Mutating a minibinder against an actinomycete deaminase-domain protein

The target is a CMP/dCMP-type deaminase domain-containing protein from Actinomycetes: MSELTAHRAWSALELPWQHAIAMAWKSYRDGGVAVGAVVTDDAGTVLGSGRNQRFATAAPRGLLAHAEMEALAAMPDDKELARRTRLYTTLHPCPMCLGATVVARVGHLAFGAYDPTWLGIEQLPQLNDEVQRRWPTIAGPLPGPIGEWLAVLPCLNTKGTLVQAMQRVSPSRAQLAQTIAKALNNGDEPPDTPDLALDRVWDLLIDFSRPQGERG

The starting binder has 65 residues: SSYRAKLYQHIYKNAVKSNDKIDLIFVIKSLKNQLKKAKESGDTEDAEALERIIKKLEDYYEKNF

The two are predicted to dock like this:
Amino acid sequence: MSELTAHRAWSALELPWQHAIAMAWKSYRDGGVAVGAVVTDDAGTVLGSGRNQRFATAAPRGLLAHAEMEALAAMPDDKELARRTRLYTTLHPCPMCLGATVVARVGHLAFGAYDPTWLGIEQLPQLNDEVQRRWPTIAGPLPGPIGEWLAVLPCLNTKGTLVQAMQRVSPSRAQLAQTIAKALNNGDEPPDTPDLALDRVWDLLIDFSRPQGERG
Amino acid sequence: SSYRAKLYQHIYKNAVKSNDKIDLIFVIKSLKNQLKKAKESGDTEDAEALERIIKKLEDYYEKNF
């Protein structure tokens, strides 16, 4: 852990992850919920992207303005292509976005961090044969400090249901989010880019990610 | 060819519709990665198509951002 830097961790991310995180960061800087998503083909070519825009659009439409929905809206209506696509999202999809992923026939879902609000919703295929037939392969969460970063990001600008769920599931991560929010708002403008933000809060993420036996 | 041509047209339309500086930067990066692969495999037709779409997107970027 002492050898890993923010720069090396960022540079090691696949391009779709860097893209999705940059979109999440844009929503953070706009004062919104920091979630980003990207859809690629099986070769890694970006087909579309999205970010949470809950507060950029008047309710009730803003409540549906999730990153995954924007990214999926950019997909072509081509079943063969859809089954070869990969959806990258910084936070595990909610029930709406998970359903949209299934309906759109996305082949692969990669998520950065769990959303404590919706734990258990991957049981949907047990309830319906068509959901099971279309179910994507799923990878996630991302390990280490990057995974913790992605879990914290959507907590930074809001006191809503997600933060309340985080406080119940992991009070220590909820406290990490508060500490990181202070570090990002220390009188200066938030960093322009997500890698600069990651660098500013890296030591907090590393310390939190350290196995408990080594924290001593 | 027709699969790749449809893909590039779709990518262009989405990037222009998005009209987002950050999104466009990453879209261009992903296409440049594919261009590198096309050149390494000797797929000159695909490489030429990628060069054209990358130039169109870079021109769009310069004009709008």
């Amino acid at each position: 852990m002492s050898e890993l830097t923010a720069h090396r961790a960022w540079s090691a991310l696949e391009l779709p992850w860097q893209h999705a995180i940059a979109m999440a960061w844009k929503s953070y800087r706009d004062g919104g919920v920091a979630v980003g998503a990207v859809v690629t083909d099986d070769a890694g070519t970006v087909l579309g992207s999205g970010r949470n825009q809950r507060f950029a659009t008047a309710a009730p439409r803003g409540l549906l303005a999730h990153a995954e929905m924007e990214a999926l809206a950019a997909m072509p209506d081509d079943k063969e292509l859809a089954r070869r696509t990969r959806l990258y999202t910084t936070l595990h999809p909610c029930p709406m976005c998970l359903g949209a992923t299934v309906v759109a026939r996305v082949g692969h879902l990669a998520f950065g961090a769990y959303d404590p609000t919706w734990l258990g919703i991957e049981q949907l295929p047990q309830l319906n044969d068509e959901v099971q037939r279309r179910w994507p392969t799923i990878a996630g969460p991302l390990p280490g400090p990057i995974g913790e970063w992605l879990a914290v990001l959507p907590c930074l600008n809001t006191k809503g249901t997600l933060v309340q769920a985080m406080q119940r599931v992991s009070p220590s991560r909820a406290q990490l989010a508060q500490t990181i929010a202070k570090a990002l708002n220390n009188g200066d403008e938030p960093p322009d880019t997500p890698d600069l933000a990651l660098d500013r809060v890296w030591d907090l993420l590393i310390d939190f990610s350290r196995p408990q036996g080594e924290r001593g | 060819s027709s699969y790749r041509a449809k893909l590039y047209q779709h990518i262009y339309k989405n990037a222009v519709k998005s009209n987002d500086k950050i999104d466009l930067i990453f879209v261009i990066k992903s296409l440049k990665n594919q261009l590198k692969k096309a050149k390494e495999s000797g797929d000159t037709e695909d490489a030429e198509a990628l060069e054209r779409i990358i130039k169109k997107l870079e021109d769009y970027y310069e004009k709008n951002f």

The site joins a helical stretch of the target (Leu15 to Lys26), a loop and strand (Asp41 to Arg51), and a patch around Ala74, Pro76 and Leu81. The binder's first helix lies along target Leu47 and that patch, while its second runs from target Lys26 past His19 to Thr45. All structures and binding outcomes here come from computation, not experiment. Each design is compared with the incumbent, the best so far.

The first design carries D20A, and its predicted effect is reduced target engagement. Binder Asp20, in the loop between the helices, forms a salt bridge with target Lys26. Alanine still touches the lysine but cannot pair with its charge, which probably explains the decline. First-helix contacts with target Ala74 and Pro76 also loosen.

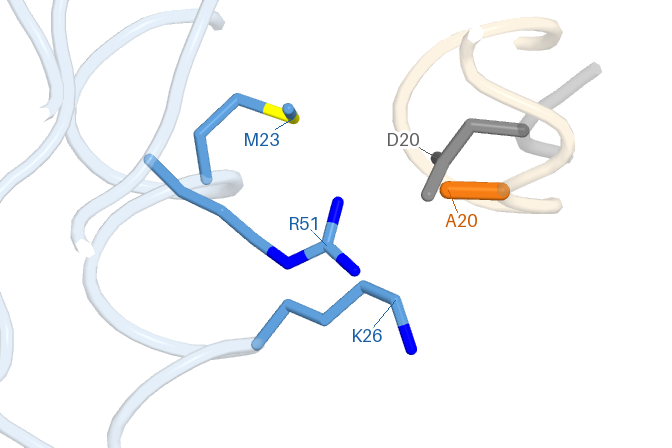
D20A near target Met23, Lys26 and Arg51, with the old side chain gray, the new one orange and target residues blue. In every panel, a dashed line is a polar contact in that particular model; the text follows the consensus of the predictions, so the two can differ.

All told, the Y3E and F26Y design is predicted to bind more strongly, and it becomes the incumbent. Glu3 gives up the tyrosine's contact with target Leu81. Tyr26, in the second helix, keeps an aromatic ring against target Leu15, Gln18, His19 and Ala22. No new contact explains the gain, and neither mutation can be credited alone.

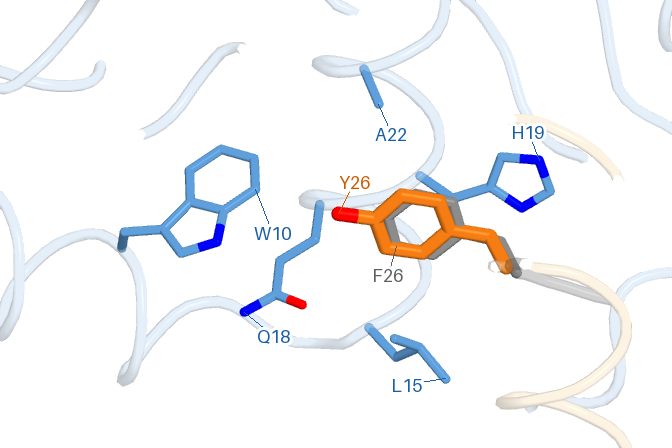
F26Y among target Trp10, Leu15, Gln18, His19 and Ala22.

With L7M and I11K in place, the modelled binder appears to fall far short of the incumbent. Leu7 and Ile11 both rest against target Leu47, whereas Met7 finds no stable partner and Lys11 only grazes the strand. Binder His10 and Asn14 also lose their hydrogen bonds to the target's Ala74 backbone. Flexible side chains, one of them charged, may seat this helix poorly.

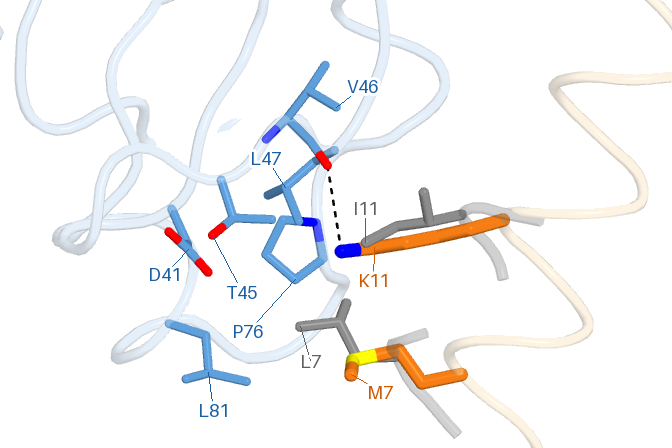
I11K and L7M near target Thr45, Val46, Leu47 and Leu81.

The Q34L substitution enhances predicted affinity and is carried forward. In the second helix, Gln34 hydrogen-bonds to target Thr45; leucine instead makes nonpolar contact with both Ala43 and Thr45. Covering this loop seems worth more than the hydrogen bond, though contacts shift elsewhere too, with binder Arg4 now bonding to Thr45.

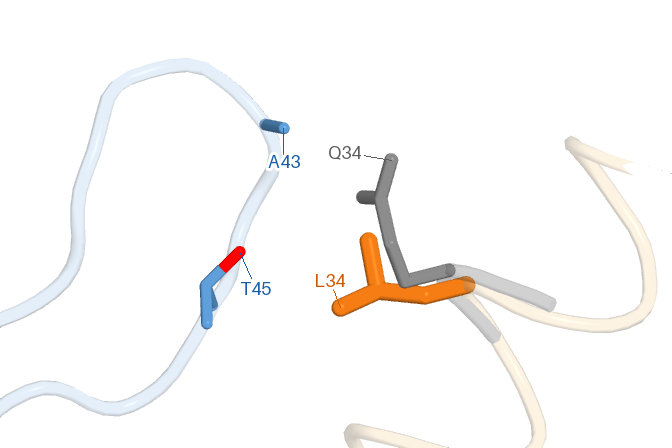
Q34L beside target Ala43 and Thr45.

With V27T, the modelled complex seems just as tightly bound, so the incumbent stays. Binder Val27 only brushes target His19 and Val46, and the similarly shaped threonine brushes just His19. So marginal a contact probably has little to lose.

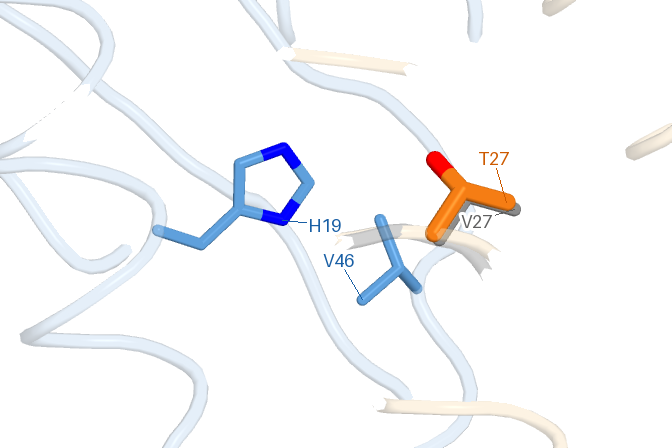
V27T near target His19 and Val46.

For the N14D and D23S design, predicted affinity falls sharply. Binder Asn14 hydrogen-bonds to the target backbone at Leu47 and Ala74. Aspartate lacks the amide's donor group and loses those bonds. Ser23 keeps the hydrogen bonds of Asp23 to target His19 and Ser49, but loses its charge and its contact with Met23. Either mutation could be responsible.

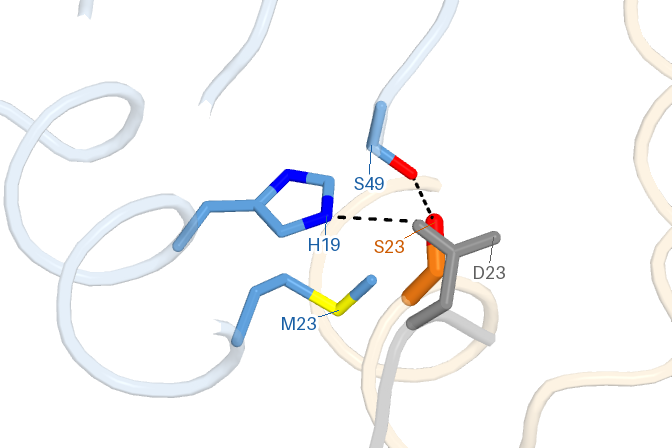
D23S with target His19, Met23 and Ser49.

The computed effect of D20A with S30F is greatly reduced engagement. Ala20 forfeits salt bridges to target Lys26 and, in this incumbent, Arg51. Ser30 sits lightly near target Val46, while phenylalanine presses against Gly44, Thr45 and Val46, and binder Arg4 and Leu34 lose contacts with that loop. D20A alone was less costly on the starting binder, suggesting that the ring adds harmful crowding.

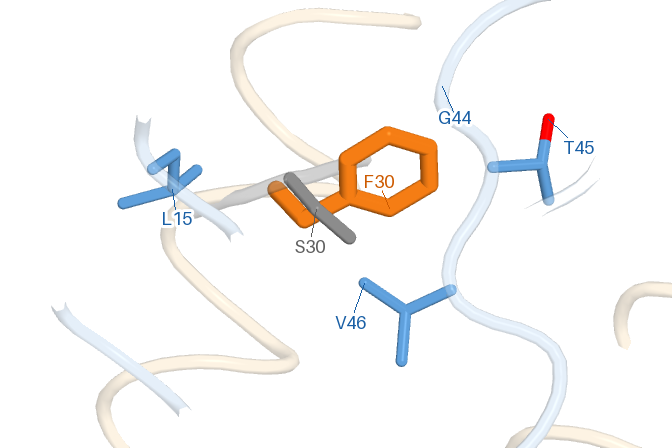
S30F near target Leu15, Gly44, Thr45 and Val46.

Taken together, N14R and Y26L are predicted to make binding much weaker. Arg14 trades the asparagine's backbone bonds for contact with target Gly48 and Ala74 and a hydrogen bond to Ser49. Leu26 retains only target His19, letting go of Leu15, Gln18 and Ala22. Leucine may be too small to replace the broad ring.

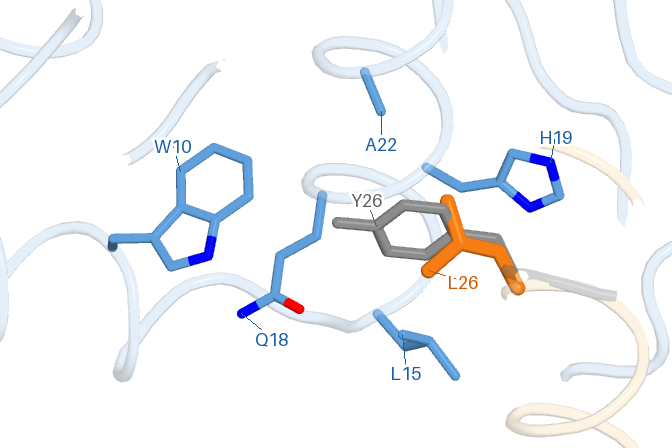
Y26L among target Trp10, Leu15, Gln18, His19 and Ala22.

With N14R alone, the binder is predicted to match the incumbent, which stays. Arginine again lies against target Gly48 and Ala74 and bonds to Ser49, apparently compensating for the lost backbone bonds. This points to Y26L as the main liability in the previous design.

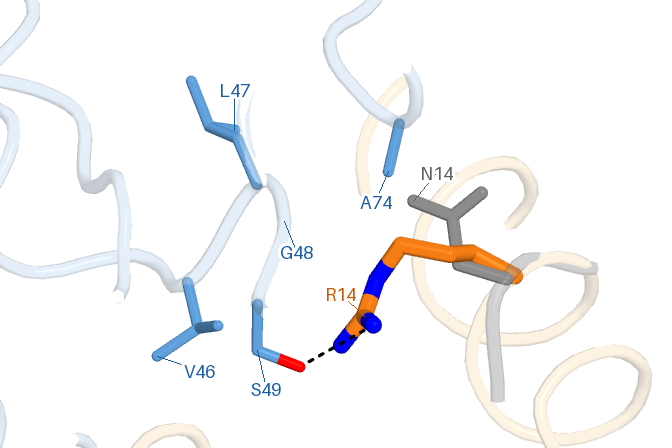
N14R beside target Leu47, Gly48, Ser49 and Ala74.

The I11T and L34I pair enhances predicted affinity and becomes the incumbent. Binder Ile11 by now only skims the target, whereas the hydroxyl-bearing Thr11 hydrogen-bonds to the Val46 backbone. Ile34 adds target Gly44 to the leucine's Ala43 and Thr45. Elsewhere, binder Tyr8, Val27 and Asn33 settle against target Thr45, Val46 and Leu15 respectively, while Arg4 loses its polar links.

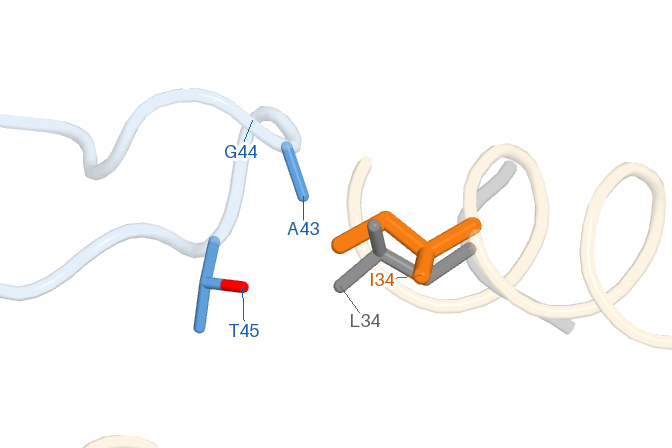
L34I against target Ala43, Gly44 and Thr45.

With the reversion I34L, the modelled complex seems no tighter or looser, and Ile34 is kept. Leucine now covers the same stretch, target Ala43 to Thr45. Since the two isomers are interchangeable here, the previous gain most likely comes from Thr11.

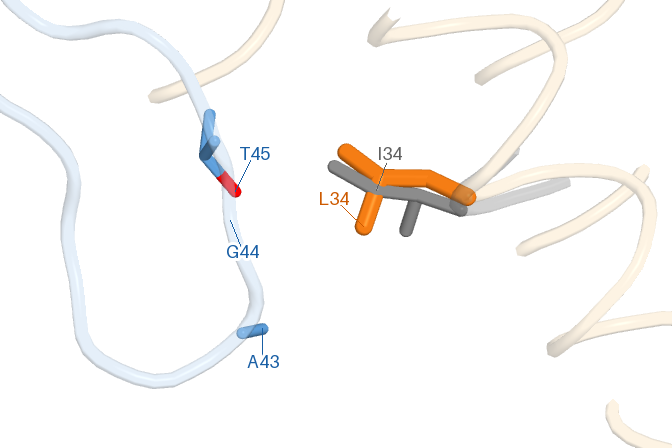
I34L against target Ala43, Gly44 and Thr45.

For the S30Y and N33W design, expected affinity drops steeply. Tyr30 reaches target Leu15, Pro16, His19 and Val46, far beyond the serine's light touch. Trp33 abandons the asparagine's contact with Leu15 and only skirts the target loop, and binder Ile34 loses Ala43. The added bulk plausibly displaces the second helix, so new contacts need not mean a better fit.

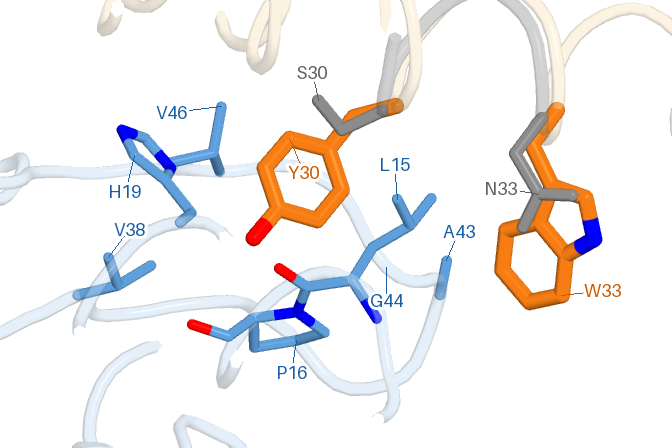
S30Y and N33W near target Leu15, Pro16, His19, Ala43, Gly44 and Val46.

Under L7I and N14R, computed engagement is comparable to the incumbent's, and neither is kept. Ile7 retains target Leu81 but exchanges Leu47 for Thr45, while Arg14 repeats its earlier contacts. Binder His10 picks up Leu47, and Glu3 forms a salt bridge with target Arg84. The gains and losses seem to cancel.

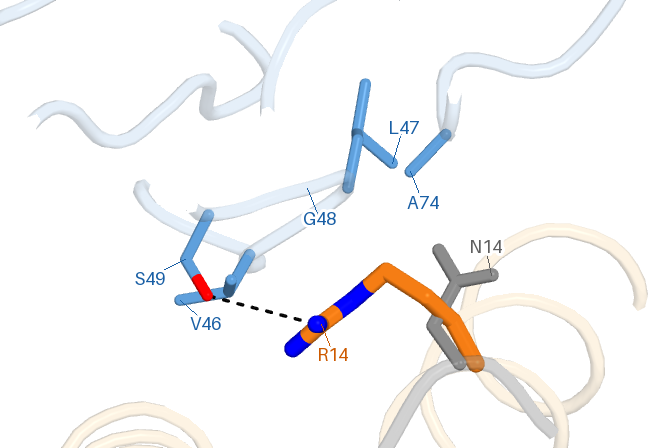
N14R with target Val46, Leu47, Gly48, Ser49 and Ala74.

Overall, the K29W design is predicted to bind no differently, leaving the incumbent in place. The lysine's hydrocarbon stem already lies against target Leu15, and tryptophan finds no further partner. Binder Tyr26 regains contact with Leu15, without evident benefit.

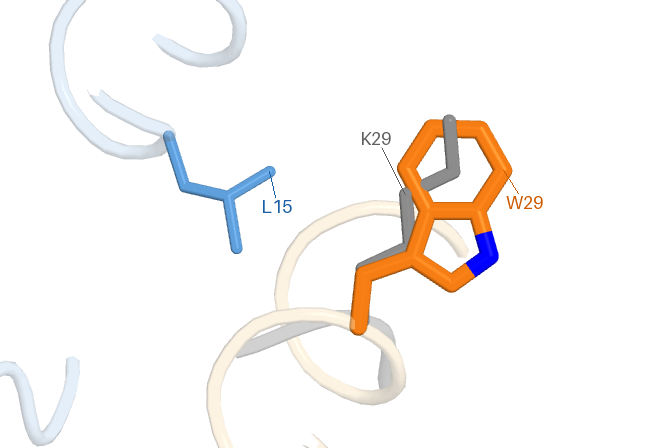
K29W beside target Leu15.

With L7F and D23Q in place, the binder is expected to underperform the incumbent by a wide margin. Phe7 adds target Asp41 and Arg84 to the leucine's Leu47 and Leu81. Gln23 still bonds to target Ser49, but loses the His19 hydrogen bond and the Met23 contact, and binder Asp20 parts from Lys26. A longer, neutral residue may upset this polar cluster, although the larger ring could also be at fault.

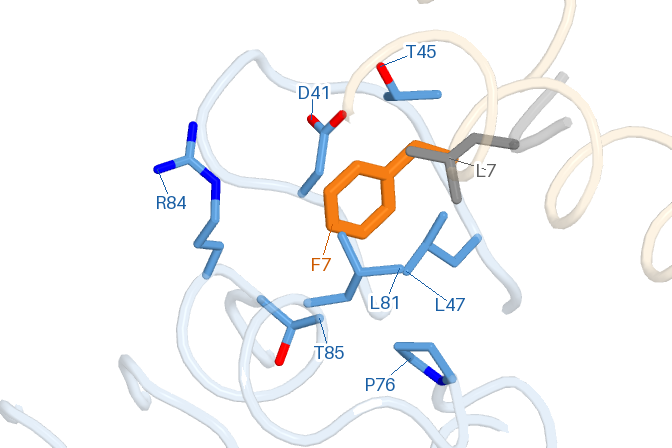
L7F among target Asp41, Leu47, Leu81 and Arg84.

The S30A substitution is neutral for predicted affinity and is not kept. Like serine, alanine makes only glancing contact with target Leu15, Gly44 and Val46. The hydroxyl appears dispensable in a side chain that stays small.

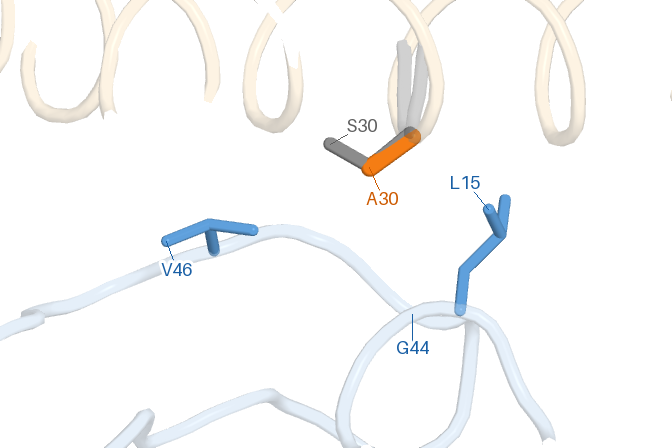
S30A near target Leu15, Gly44 and Val46.

With T11F and S30W, the modelled complex seems far more loosely bound. No reliable binding arrangement emerges, so the new contacts cannot be read. Phenylalanine cannot make the Thr11 hydrogen bond to target Val46, and tryptophan again puts bulk at binder position 30; either could contribute.

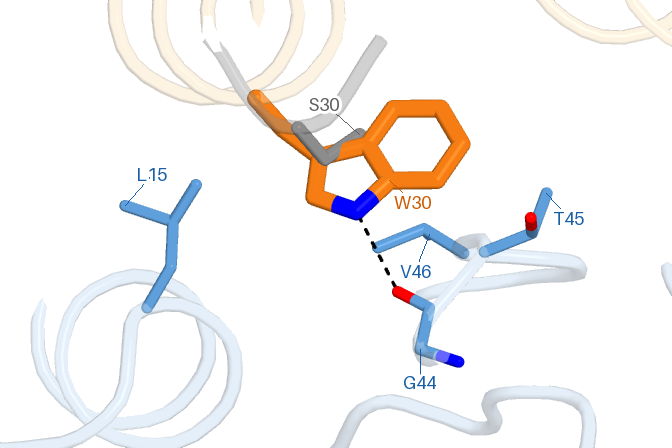
S30W near target Leu15, Gly44, Thr45 and Val46.

The best design carries Y3E, I11T, F26Y and Q34I. It has a confidently modelled interface and is predicted to bind far better than the starting binder: SSERAKLYQHTYKNAVKSNDKIDLIYVIKSLKNILKKAKESGDTEDAEALERIIKKLEDYYEKNF

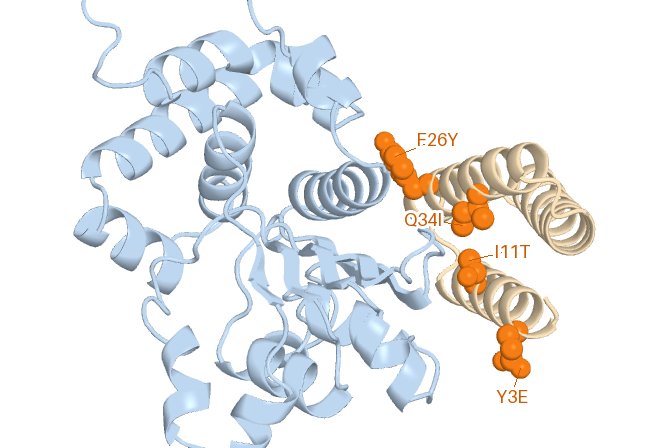
The final complex, with the target pale blue, the binder pale orange and side chains that differ from the start as orange spheres.

On the binder's first helix, the predictions favor a branched aliphatic residue at position 7 near target Leu47 and Leu81, threonine at 11 bonding to the Val46 backbone, and a hydrogen-bond donor, asparagine or arginine, at 14. Around the turn, they favor Asp20 opposite target Lys26 and Asp23 beside His19 and Ser49, though Asp23 is never changed alone. On the second helix, they favor an aromatic ring at 26 over target Gln18, His19 and Ala22, a small residue at 30, and leucine or isoleucine at 34 against the Ala43 to Thr45 loop. Positions 27 and 29 tolerate the substitutions tried.

The predictions argue against removing the charge at binder position 20 or shrinking 26 to leucine. With less certainty, because each comes paired with another mutation, they also disfavor aromatic bulk at 30, lysine or phenylalanine at 11, methionine or phenylalanine at 7, and aspartate at 14.